# Side-chain swaps in an antibody Fv against a DUF1508 protein

The target is a DUF1508 domain-containing protein from Gammaproteobacteria: MKVIDSKNWAWYLFEHEGSLYLDANCNMSAFGYTYMIKLNEVEQQQYKSGGRDYLNKLAHDIHYSVPIAKGTTSIYKDRGVSKDLSALATEAVKTWREGTNFS

The starting Fv, with heavy (HC) and light (LC) chains each numbered sequentially: VH: EVQLVQSGAEVKKPGASVKVSCKASGYTFTSYDIHWVRQAPGQGLEWIGGIVPAVSIGYYRRKFQGRVTMTADTSTSTVYMELSSLRSEDTAVYYCARDVGDDYITPGAFAYWGQGTLVTVSS VL: DVQVTQSPSSLSASVGDRVTITCRSSQSLEDALYDIEVSWYLHKPGKAPQLLIYDNSNRASGVPDRFSGSGSGTDFTLTISSLQPEDFATYYCLQLTYSGLTFGQGTKVEIK

Folding the sequences together gives this model.
């Protein structure tokens, strides 16, 4: 899993086995989590045309829909990736930040 | 223009609750978090928490967990902060504030502030 | 919990002086997934706080060029290059960390 792009306190974009994944930061200071989804075809096209502005919007929409809440109406509630894939993402971020800090 | 207008001063007894309102105008209410900050007499600024208005979900500094509840009413573009089990040390000016938020995601930069609401807790 | 400490707690200065205020976090950066962000505020009695600097170094709209922010990691600085009469106030930093949003204790800038 490889970090493609990021926005501080907002999201990380990953490539993994030919697919794109967006990990949205839903952390609100003393209260939070992250929520990673695999981009579907529509989202990939929107990213292709809108770039980072689209990712900002997508991360915002995931965050404010609160997909993990009991009884959520979030359209993202079943799109969360496995804990194993989330763990791979965390390790990829740590490695990427070590490289960025040396550059 | 962005405006945040707060409810008036309150005087309360220890053990009571207070509910302060913050009415927003001049922007898309559901696109930005509203935060609450207080200043007790002779003290510095203290962040209490914030709210996601679109879903009316609050998030709070740990010391206020269990005593504070924030809600939002999108039909009136108004947020509320309720603080319960009041103590004399809760005497403060309470401010609502909005993030600078120019791209949906930049938390913790408060460009717009309400006028403040004095809450006095006295025996 | 993360502690946010401003230095100095107070200072006396004259109009025209260069003033430097620091804001330091106790948060460990080891294995951090995000960078600490700071904003700076000016606060006068009876008024709401005024945003000066956000995202470490960006001046808010209408803030004079004499205000600048710098720093990274856990250490951040607000600099006033030439102090003006209207700048005598209390200054606060606000840090976004894993413990959430935390204000420094404040720095009172008084006329000498």
């Amino acid at each position: 899993m490889k970090v493609i792009d990021s926005k501080n306190w907002a999201w990380y974009l990953f490539e993994h086995e030919g697919s794109l994944y967006l990990d949205a930061n839903c952390n609100m200071s003393a209260f939070g989590y992250t929520y990673m989804i695999k981009l579907n075809e529509v989202e990939q096209q929107q990213y292709k045309s809108g770039g980072r502005d689209y990712l900002n919007k997508l991360a915002h929409d995931i965050h404010y829909s609160v997909p993990i809440a009991k009884g959520t109406t979030s359209i993202y509630k079943d799109r969360g990736v496995s804990k194993d894939l989330s763990a791979l993402a965390t390790e990829a971020v740590k490695t990427w930040r070590e490289g960025t800090n040396f550059s | 223009e962005v405006q945040l207008v707060q409810s008036g001063a309150e005087v309360k007894k220890p053990g009571a609750s207070v509910k302060v309102s913050c009415k927003a105008s001049g922007y898309t209410f559901t696109s930005y978090d509203i935060h609450w900050v207080r200043q007790a007499p002779g003290q510095g600024l203290e962040w209490i928490g914030g709210i996601v208005p679109a879903v009316s979900i609050g998030y709070y500094r740990r010391k206020f967990q269990g005593r504070v509840t924030m809600t939002a009413d999108t039909s009136t573009s108004t947020v509320y902060m309720e603080l319960s089990s009041l103590r004399s040390e809760d005497t403060a000016v309470y401010y609502c504030a909005r993030d600078v938020g120019d791209d949906y995601i930049t938390p913790g930069a408060f460009a717009y502030w309400g006028q403040g609401t004095l809450v006095t807790v006295s025996s | 919990d993360v502690q946010v400490t401003q230095s100095p707690s107070s200072l006396s200065a004259s109009v025209g002086d260069r003033v430097t205020i620091t804001c330091r976090s106790s948060q460990s950066l080891e294995d951090a997934l995000y960078d600490i962000e700071v904003s700076w505020y000016l606060h006068k009695p009876g008024k709401a706080p005024q945003l000066l600097i956000y995202d470490n170094s960006n001046r808010a709209s209408g803030v004079p060029d004499r205000f600048s922010g710098s720093g990274s990691g856990t250490d951040f600085t607000l600099t006033i290059s030439s102090l003006q009469p209207e700048d005598f106030a209390t200054y606060y930093c606000l840090q976004l960390t894993y413990s959430g949003l935390t204000f420094g204790q404040g720095t009172k800038v008084e006329i000498k």

All structures and binding effects here are computed predictions, not measurements.

## The heavy-chain edge

Suppose HC p.Ser31Asp goes into CDR-H1. Would that upgrade predicted binding? No, it is a wash, and the starting design remains the baseline. HC Ser31 grazes target His60, and aspartate adds only a glancing contact with target Tyr64, so its charge seems to find no useful partner. Elsewhere, LC Leu33 loses its backbone hydrogen bond to target Arg97.

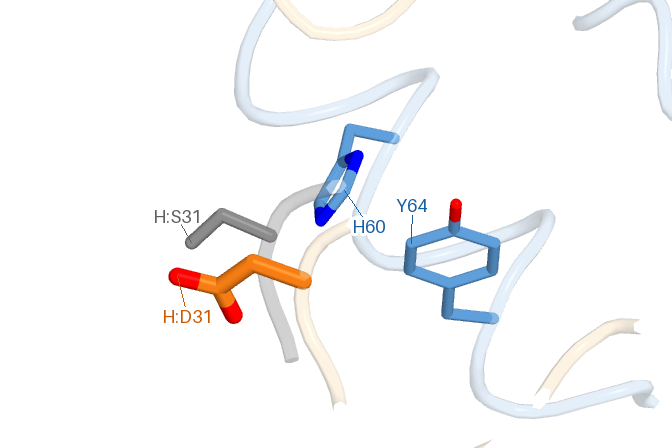
HC p.Ser31Asp beside target His60 and Tyr64, with the old side chain gray, the new one orange and target residues blue. In every panel, a dashed line is a polar contact in that particular model; only those that persist from model to model count as bonds in the text.

## CDR-L1 and the surrounding loops

Does combining HC p.Asp103Glu with LC p.Tyr34Pro, p.Asp35Ile and p.Thr97Ser leave affinity intact? No, predicted affinity drops. In the baseline, LC Tyr34 rests against target Asn8, Trp9, Tyr12 and Asn25, and LC Asp35 forms a salt bridge with target Arg97. Losing both ring and charge may be costly, but the variant cannot be placed reliably.

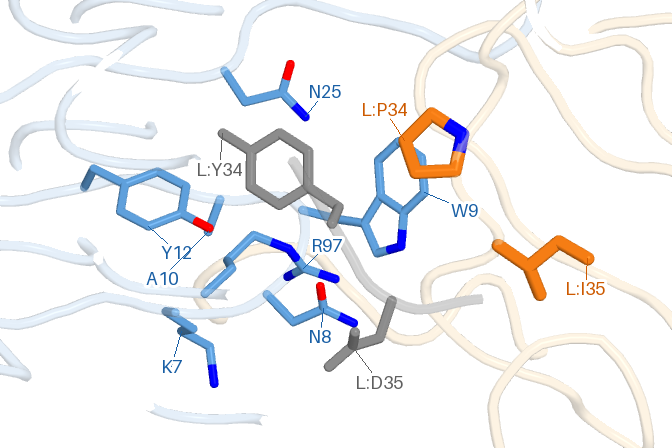
LC p.Tyr34Pro and p.Asp35Ile, overlaid on the baseline pose near target Asn8, Trp9 and Arg97.

How do HC p.Asp103Gln and p.Tyr104Arg, with LC p.Tyr34Glu and p.Asp35Met, affect affinity? Modelled affinity decreases. The swaps remove the acids that pair with target Lys7 and Arg97. Arginine might also be repelled by target Lys57, which HC Tyr104 in CDR-H3 normally contacts, although the new geometry is uncertain.

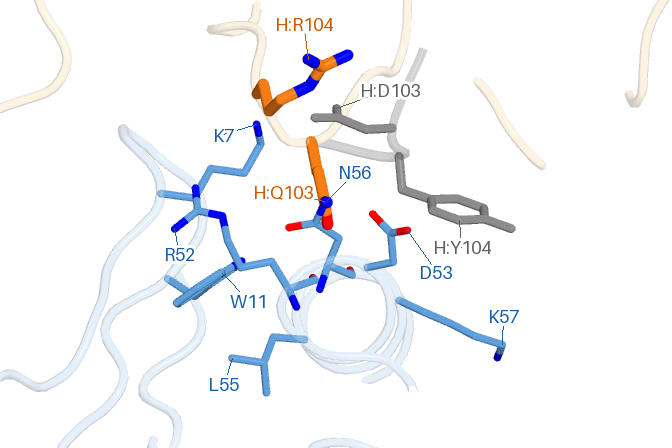
HC p.Tyr104Arg and p.Asp103Gln, overlaid on the baseline pose near target Lys7, Asn56 and Lys57.

True or false: HC p.Ser31Thr, p.Asp103Arg and p.Tyr104Asn with LC p.Tyr34Ala favor binding? False; they are predicted to disfavor it. No dependable pose emerges. Plausible causes are the loss of two aromatic rings and a positive charge replacing the partner of target Lys7.

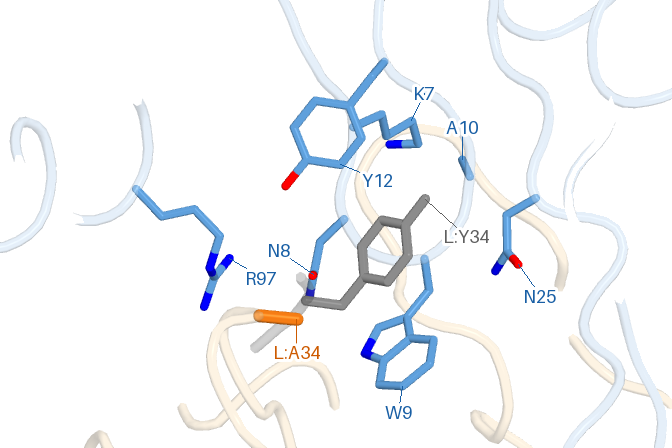
LC p.Tyr34Ala, overlaid on the baseline pose near target Trp9, Tyr12 and Asn25.

Do LC p.Leu33Ile, p.Tyr34Asn, p.Leu96Tyr and p.Gly100Ala together help or hurt? They hurt predicted binding. LC Tyr34 and Leu96 both lie against target Trp9, so shrinking one while enlarging the other may spoil the fit. The new contacts are too uncertain to confirm this.

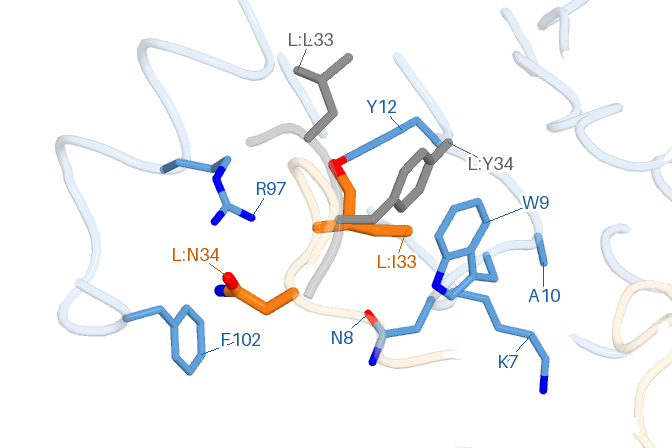
LC p.Tyr34Asn and p.Leu33Ile near target Trp9, Tyr12 and Arg97.

Is it true that LC p.Leu33Trp and the baseline bind about equally? No; the variant is predicted to bind far better and becomes the baseline. Leucine packs only against target Val93. Tryptophan keeps that contact and the backbone hydrogen bonds to target Tyr12 and Arg97, while spreading across target Tyr12, Phe14, Ala89 and Thr90. Its broad ring appears to fill a largely nonpolar pocket between strand and helix, outweighing a lost contact between LC Asp31 and target Lys94.

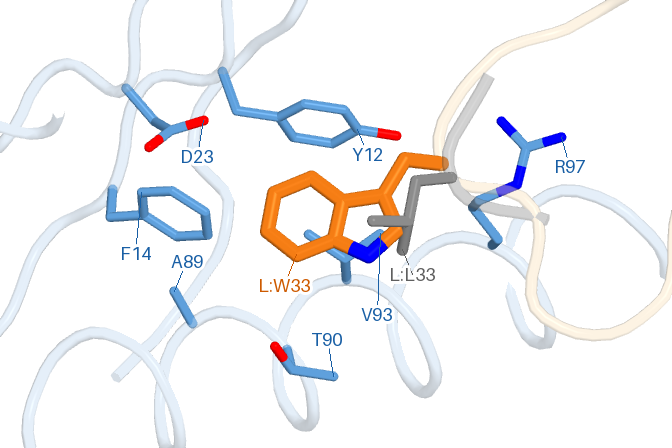
LC p.Leu33Trp among target Tyr12, Phe14, Ala89, Thr90 and Val93.

Suppose HC p.Ser31Thr, p.Tyr59Pro and p.Asp103Gly come with LC p.Tyr34Thr. Is that an upgrade? No, it is a large predicted downgrade, with no trustworthy pose. The trial removes the HC ring lying against target Met28 and Ser29, the acid paired with target Lys7, and the LC ring beside target Trp9. Any of these could matter.

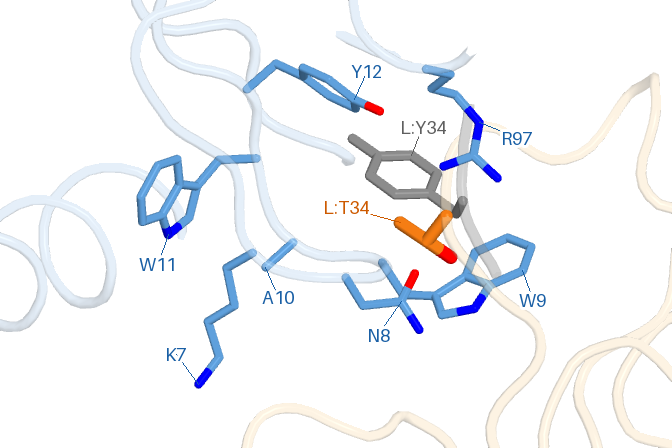
LC p.Tyr34Thr, overlaid on the baseline pose near target Asn8, Trp9 and Tyr12.

Does affinity survive HC p.Thr30Ile and p.Tyr104Ser with LC p.Trp33Tyr and p.Tyr34Asp? No, computed affinity falls sharply. The bound arrangement is unresolved, but smaller side chains probably give up packing around target His60, Phe14 and Trp9.

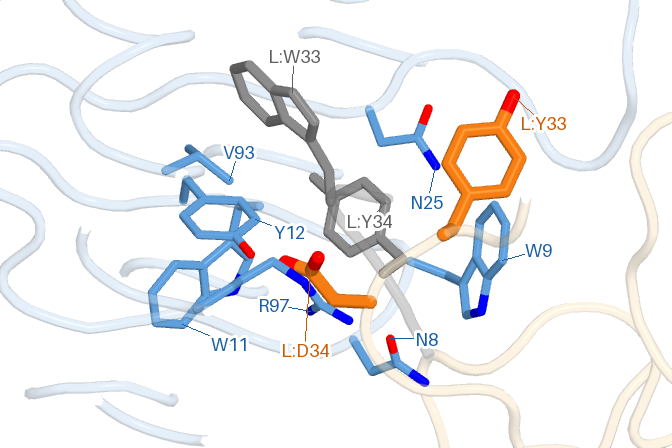
LC p.Trp33Tyr and p.Tyr34Asp, overlaid on the baseline pose near target Trp9, Tyr12 and Val93.

## CDR-H1, CDR-H2 and the facing helix

What is the effect of HC p.Ser31Phe, p.Tyr32His and p.Val52Leu with LC p.Thr97Gly? Predicted affinity increases, and all four swaps enter the baseline. HC Phe31 turns a glancing contact with target His60 into packing and a backbone hydrogen bond. HC Leu52 reaches target Met28 and His63 as well as Tyr64, which valine already contacts. HC His32 and LC Gly97 only brush the target. The two larger hydrophobic side chains are thus plausible contributors, though this trial isolates neither.

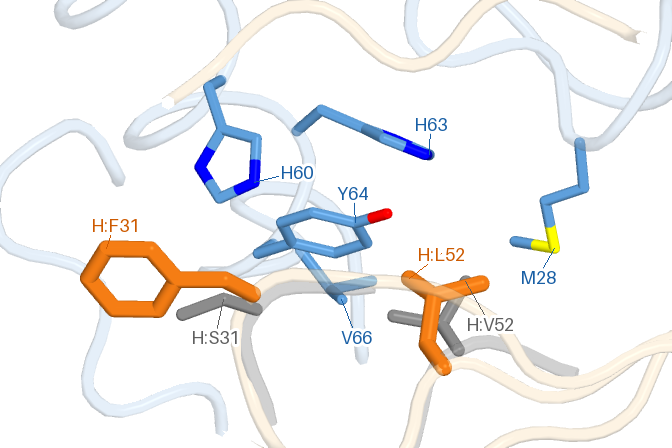
HC p.Val52Leu and p.Ser31Phe near target Met28, His60, His63 and Tyr64.

## Around target Trp9 and Arg97

True or false: HC p.Leu52Val with LC p.Trp33Glu, p.Gly97Thr and p.Tyr98Asp favors binding? False; modelled binding is far worse, and no pose is convincing. Besides reversing two adopted swaps, the trial puts acids in place of rings that cover target Phe14 and Trp9. Burying unpaired charges there would probably be costly.

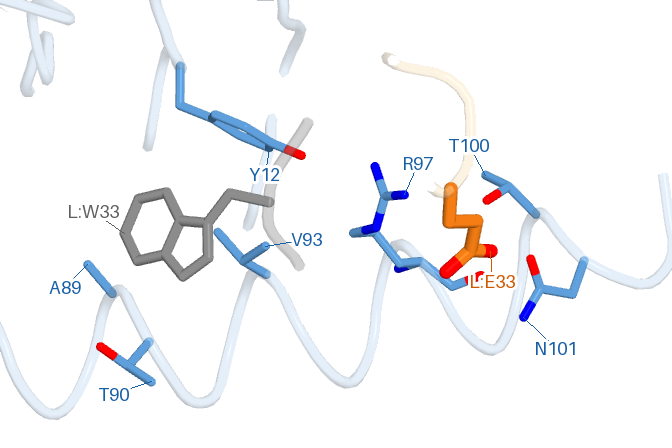
LC p.Trp33Glu, overlaid on the baseline pose near target Tyr12, Val93 and Arg97.

Do LC p.Asp35His, p.Glu37Val, p.Tyr98Val and p.Ser99Ile help or hurt? They hurt predicted binding badly. LC His35 keeps the backbone hydrogen bonds to target Asn8 and Trp9 but lacks the salt bridge to target Arg97. LC Val37 loses glutamate's hydrogen bond to target Asn8, and LC Val98 scarcely reaches target Trp9. The backbone bonds apparently cannot make up for these losses.

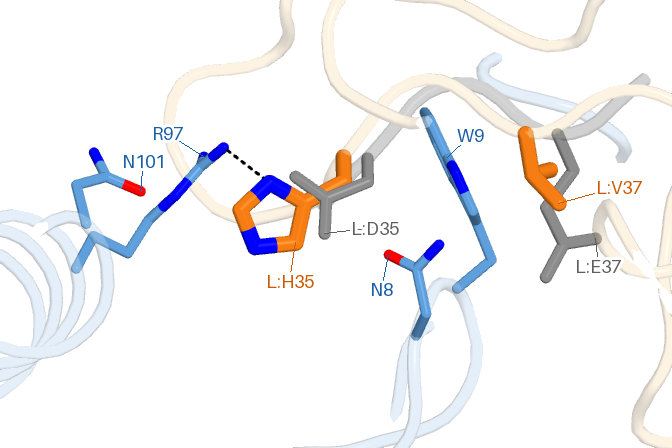
LC p.Asp35His and p.Glu37Val near target Asn8, Trp9 and Arg97.

Is it true that LC p.Ala32Trp binds about as well as the baseline? No; it is expected to bind worse. Like alanine, tryptophan makes a backbone hydrogen bond to target Arg97, but its ring gains no packing. HC Ile57 also loses contact with target Met28. Bulk seems unhelpful here, though the local contacts do not explain the decline.

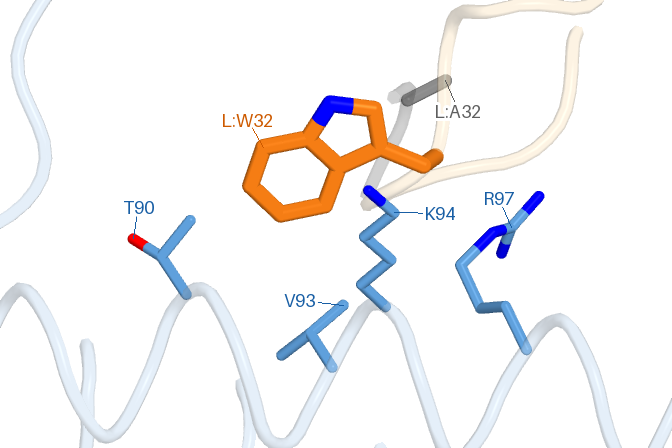
LC p.Ala32Trp near target Thr90, Val93, Lys94 and Arg97.

Suppose LC p.Ala32Leu, p.Trp33Pro, p.Tyr98Glu and p.Gly100Ser go in together. Is that an upgrade? No, it is a steep predicted downgrade. LC Pro33 loses tryptophan's packing and its backbone hydrogen bond to target Arg97, while LC Glu98 only skims target Trp9. The pose shifts and HC contacts with target Met28 and Asn56 are lost, suggesting that these LC loops help seat the whole Fv.

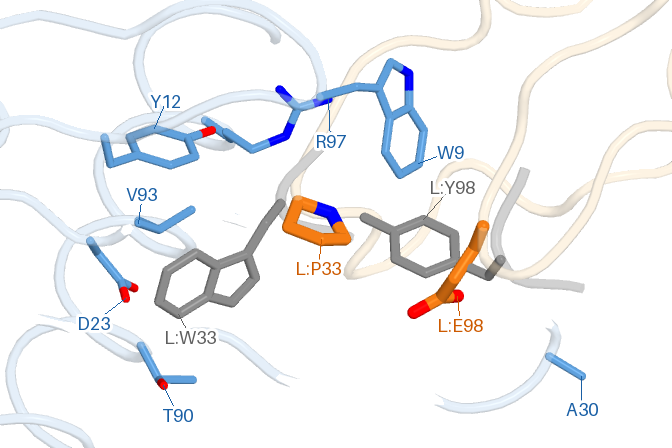
LC p.Trp33Pro and p.Tyr98Glu near target Trp9, Tyr12, Val93 and Arg97.

## CDR-H2 and CDR-L3

Does HC p.Leu52Met leave affinity intact? No, computed affinity drops. Methionine retains target His63 and Tyr64 but misses Met28, so branched leucine may fit better than a flexible, unbranched chain. Elsewhere, HC Phe31 stops packing against target His60, and HC Ile105 trades target Asn56 for Tyr64.

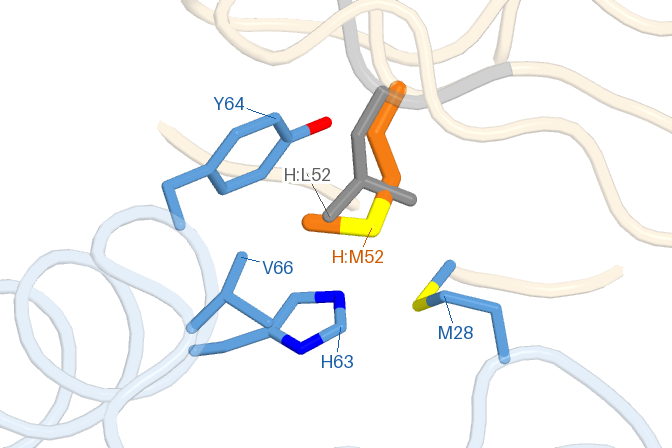
HC p.Leu52Met among target Met28, His63, Tyr64 and Val66.

How do HC p.His35Leu and p.Val55Thr with LC p.Gly97Trp and p.Gly100Val affect affinity? Predicted affinity decreases greatly. HC Thr55 still meets target Val66, and LC Trp97 gains packing against target Trp9. However, LC Val100 has no stable target contact, and HC Phe31, Ile57 and Ile105 lose packing against target His60, Met28 and Asn56, respectively. Replacing two glycines may strain or crowd CDR-L3, but no single swap can be blamed.

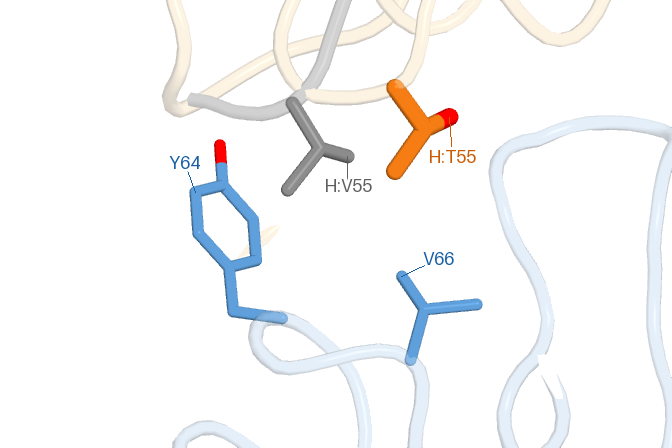
HC p.Val55Thr beside target Tyr64 and Val66.

## The pocket at target Tyr12 and Phe14

True or false: LC p.Trp33Tyr alone favors binding? False; it is predicted to weaken binding greatly. Tyrosine packs against target Tyr12 and Val93 and adds a hydrogen bond to target Asp23. It loses target Phe14, Ala89 and Thr90, along with the backbone hydrogen bond to target Arg97. The new polar bond seems a poor trade for tryptophan's coverage.

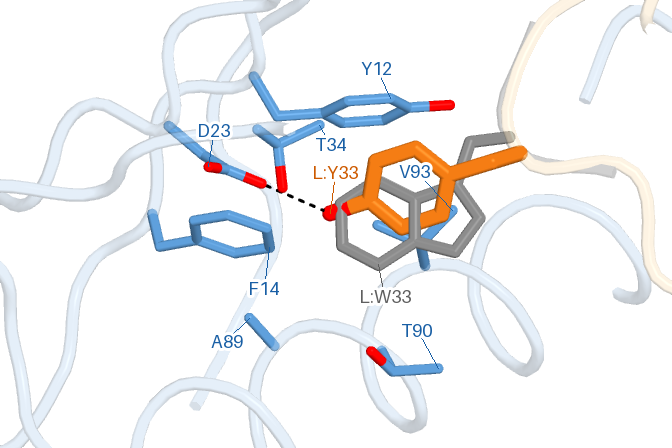
LC p.Trp33Tyr near target Tyr12, Phe14, Asp23 and Val93.

## The whole interface

The best design carries LC p.Leu33Trp and p.Thr97Gly with HC p.Ser31Phe, p.Tyr32His and p.Val52Leu. It is predicted to bind far better than the start, and its interface is modelled with moderate confidence.

Its sequence: VH: EVQLVQSGAEVKKPGASVKVSCKASGYTFTFHDIHWVRQAPGQGLEWIGGILPAVSIGYYRRKFQGRVTMTADTSTSTVYMELSSLRSEDTAVYYCARDVGDDYITPGAFAYWGQGTLVTVSS VL: DVQVTQSPSSLSASVGDRVTITCRSSQSLEDAWYDIEVSWYLHKPGKAPQLLIYDNSNRASGVPDRFSGSGSGTDFTLTISSLQPEDFATYYCLQLGYSGLTFGQGTKVEIK

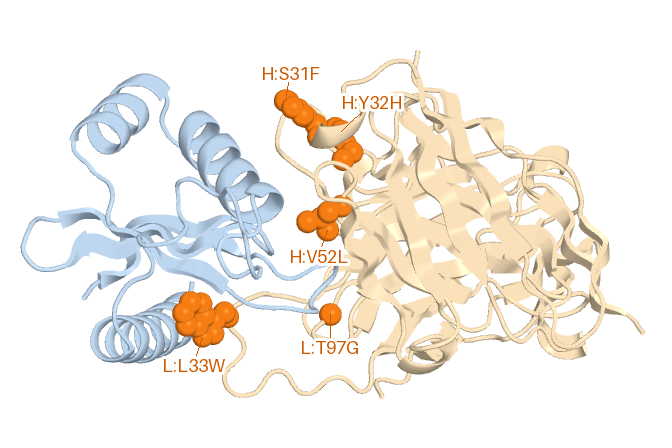
The final complex, with the target pale blue, the binder pale orange and side chains that differ from the start as orange spheres.

The predictions most clearly favor tryptophan at LC 33, spanning target Tyr12, Phe14 and the helix around Val93; leucine and tyrosine both fall far short. At HC 52 they prefer leucine to methionine, and phenylalanine at HC 31 belongs to a favorable combination.

Evidence from combined swaps also favors keeping the rings of LC Tyr34 and Tyr98 against target Trp9, and HC Tyr104 against target His60. The same holds for the acids LC Asp35 and Glu37, which engage target Arg97 and Asn8.

The predictions discourage replacing those rings with small or charged residues or proline, placing tryptophan at LC 32 and, less certainly, enlarging the CDR-L3 glycines. Added bulk appears to pay when it reaches new target surface while preserving the main existing contacts.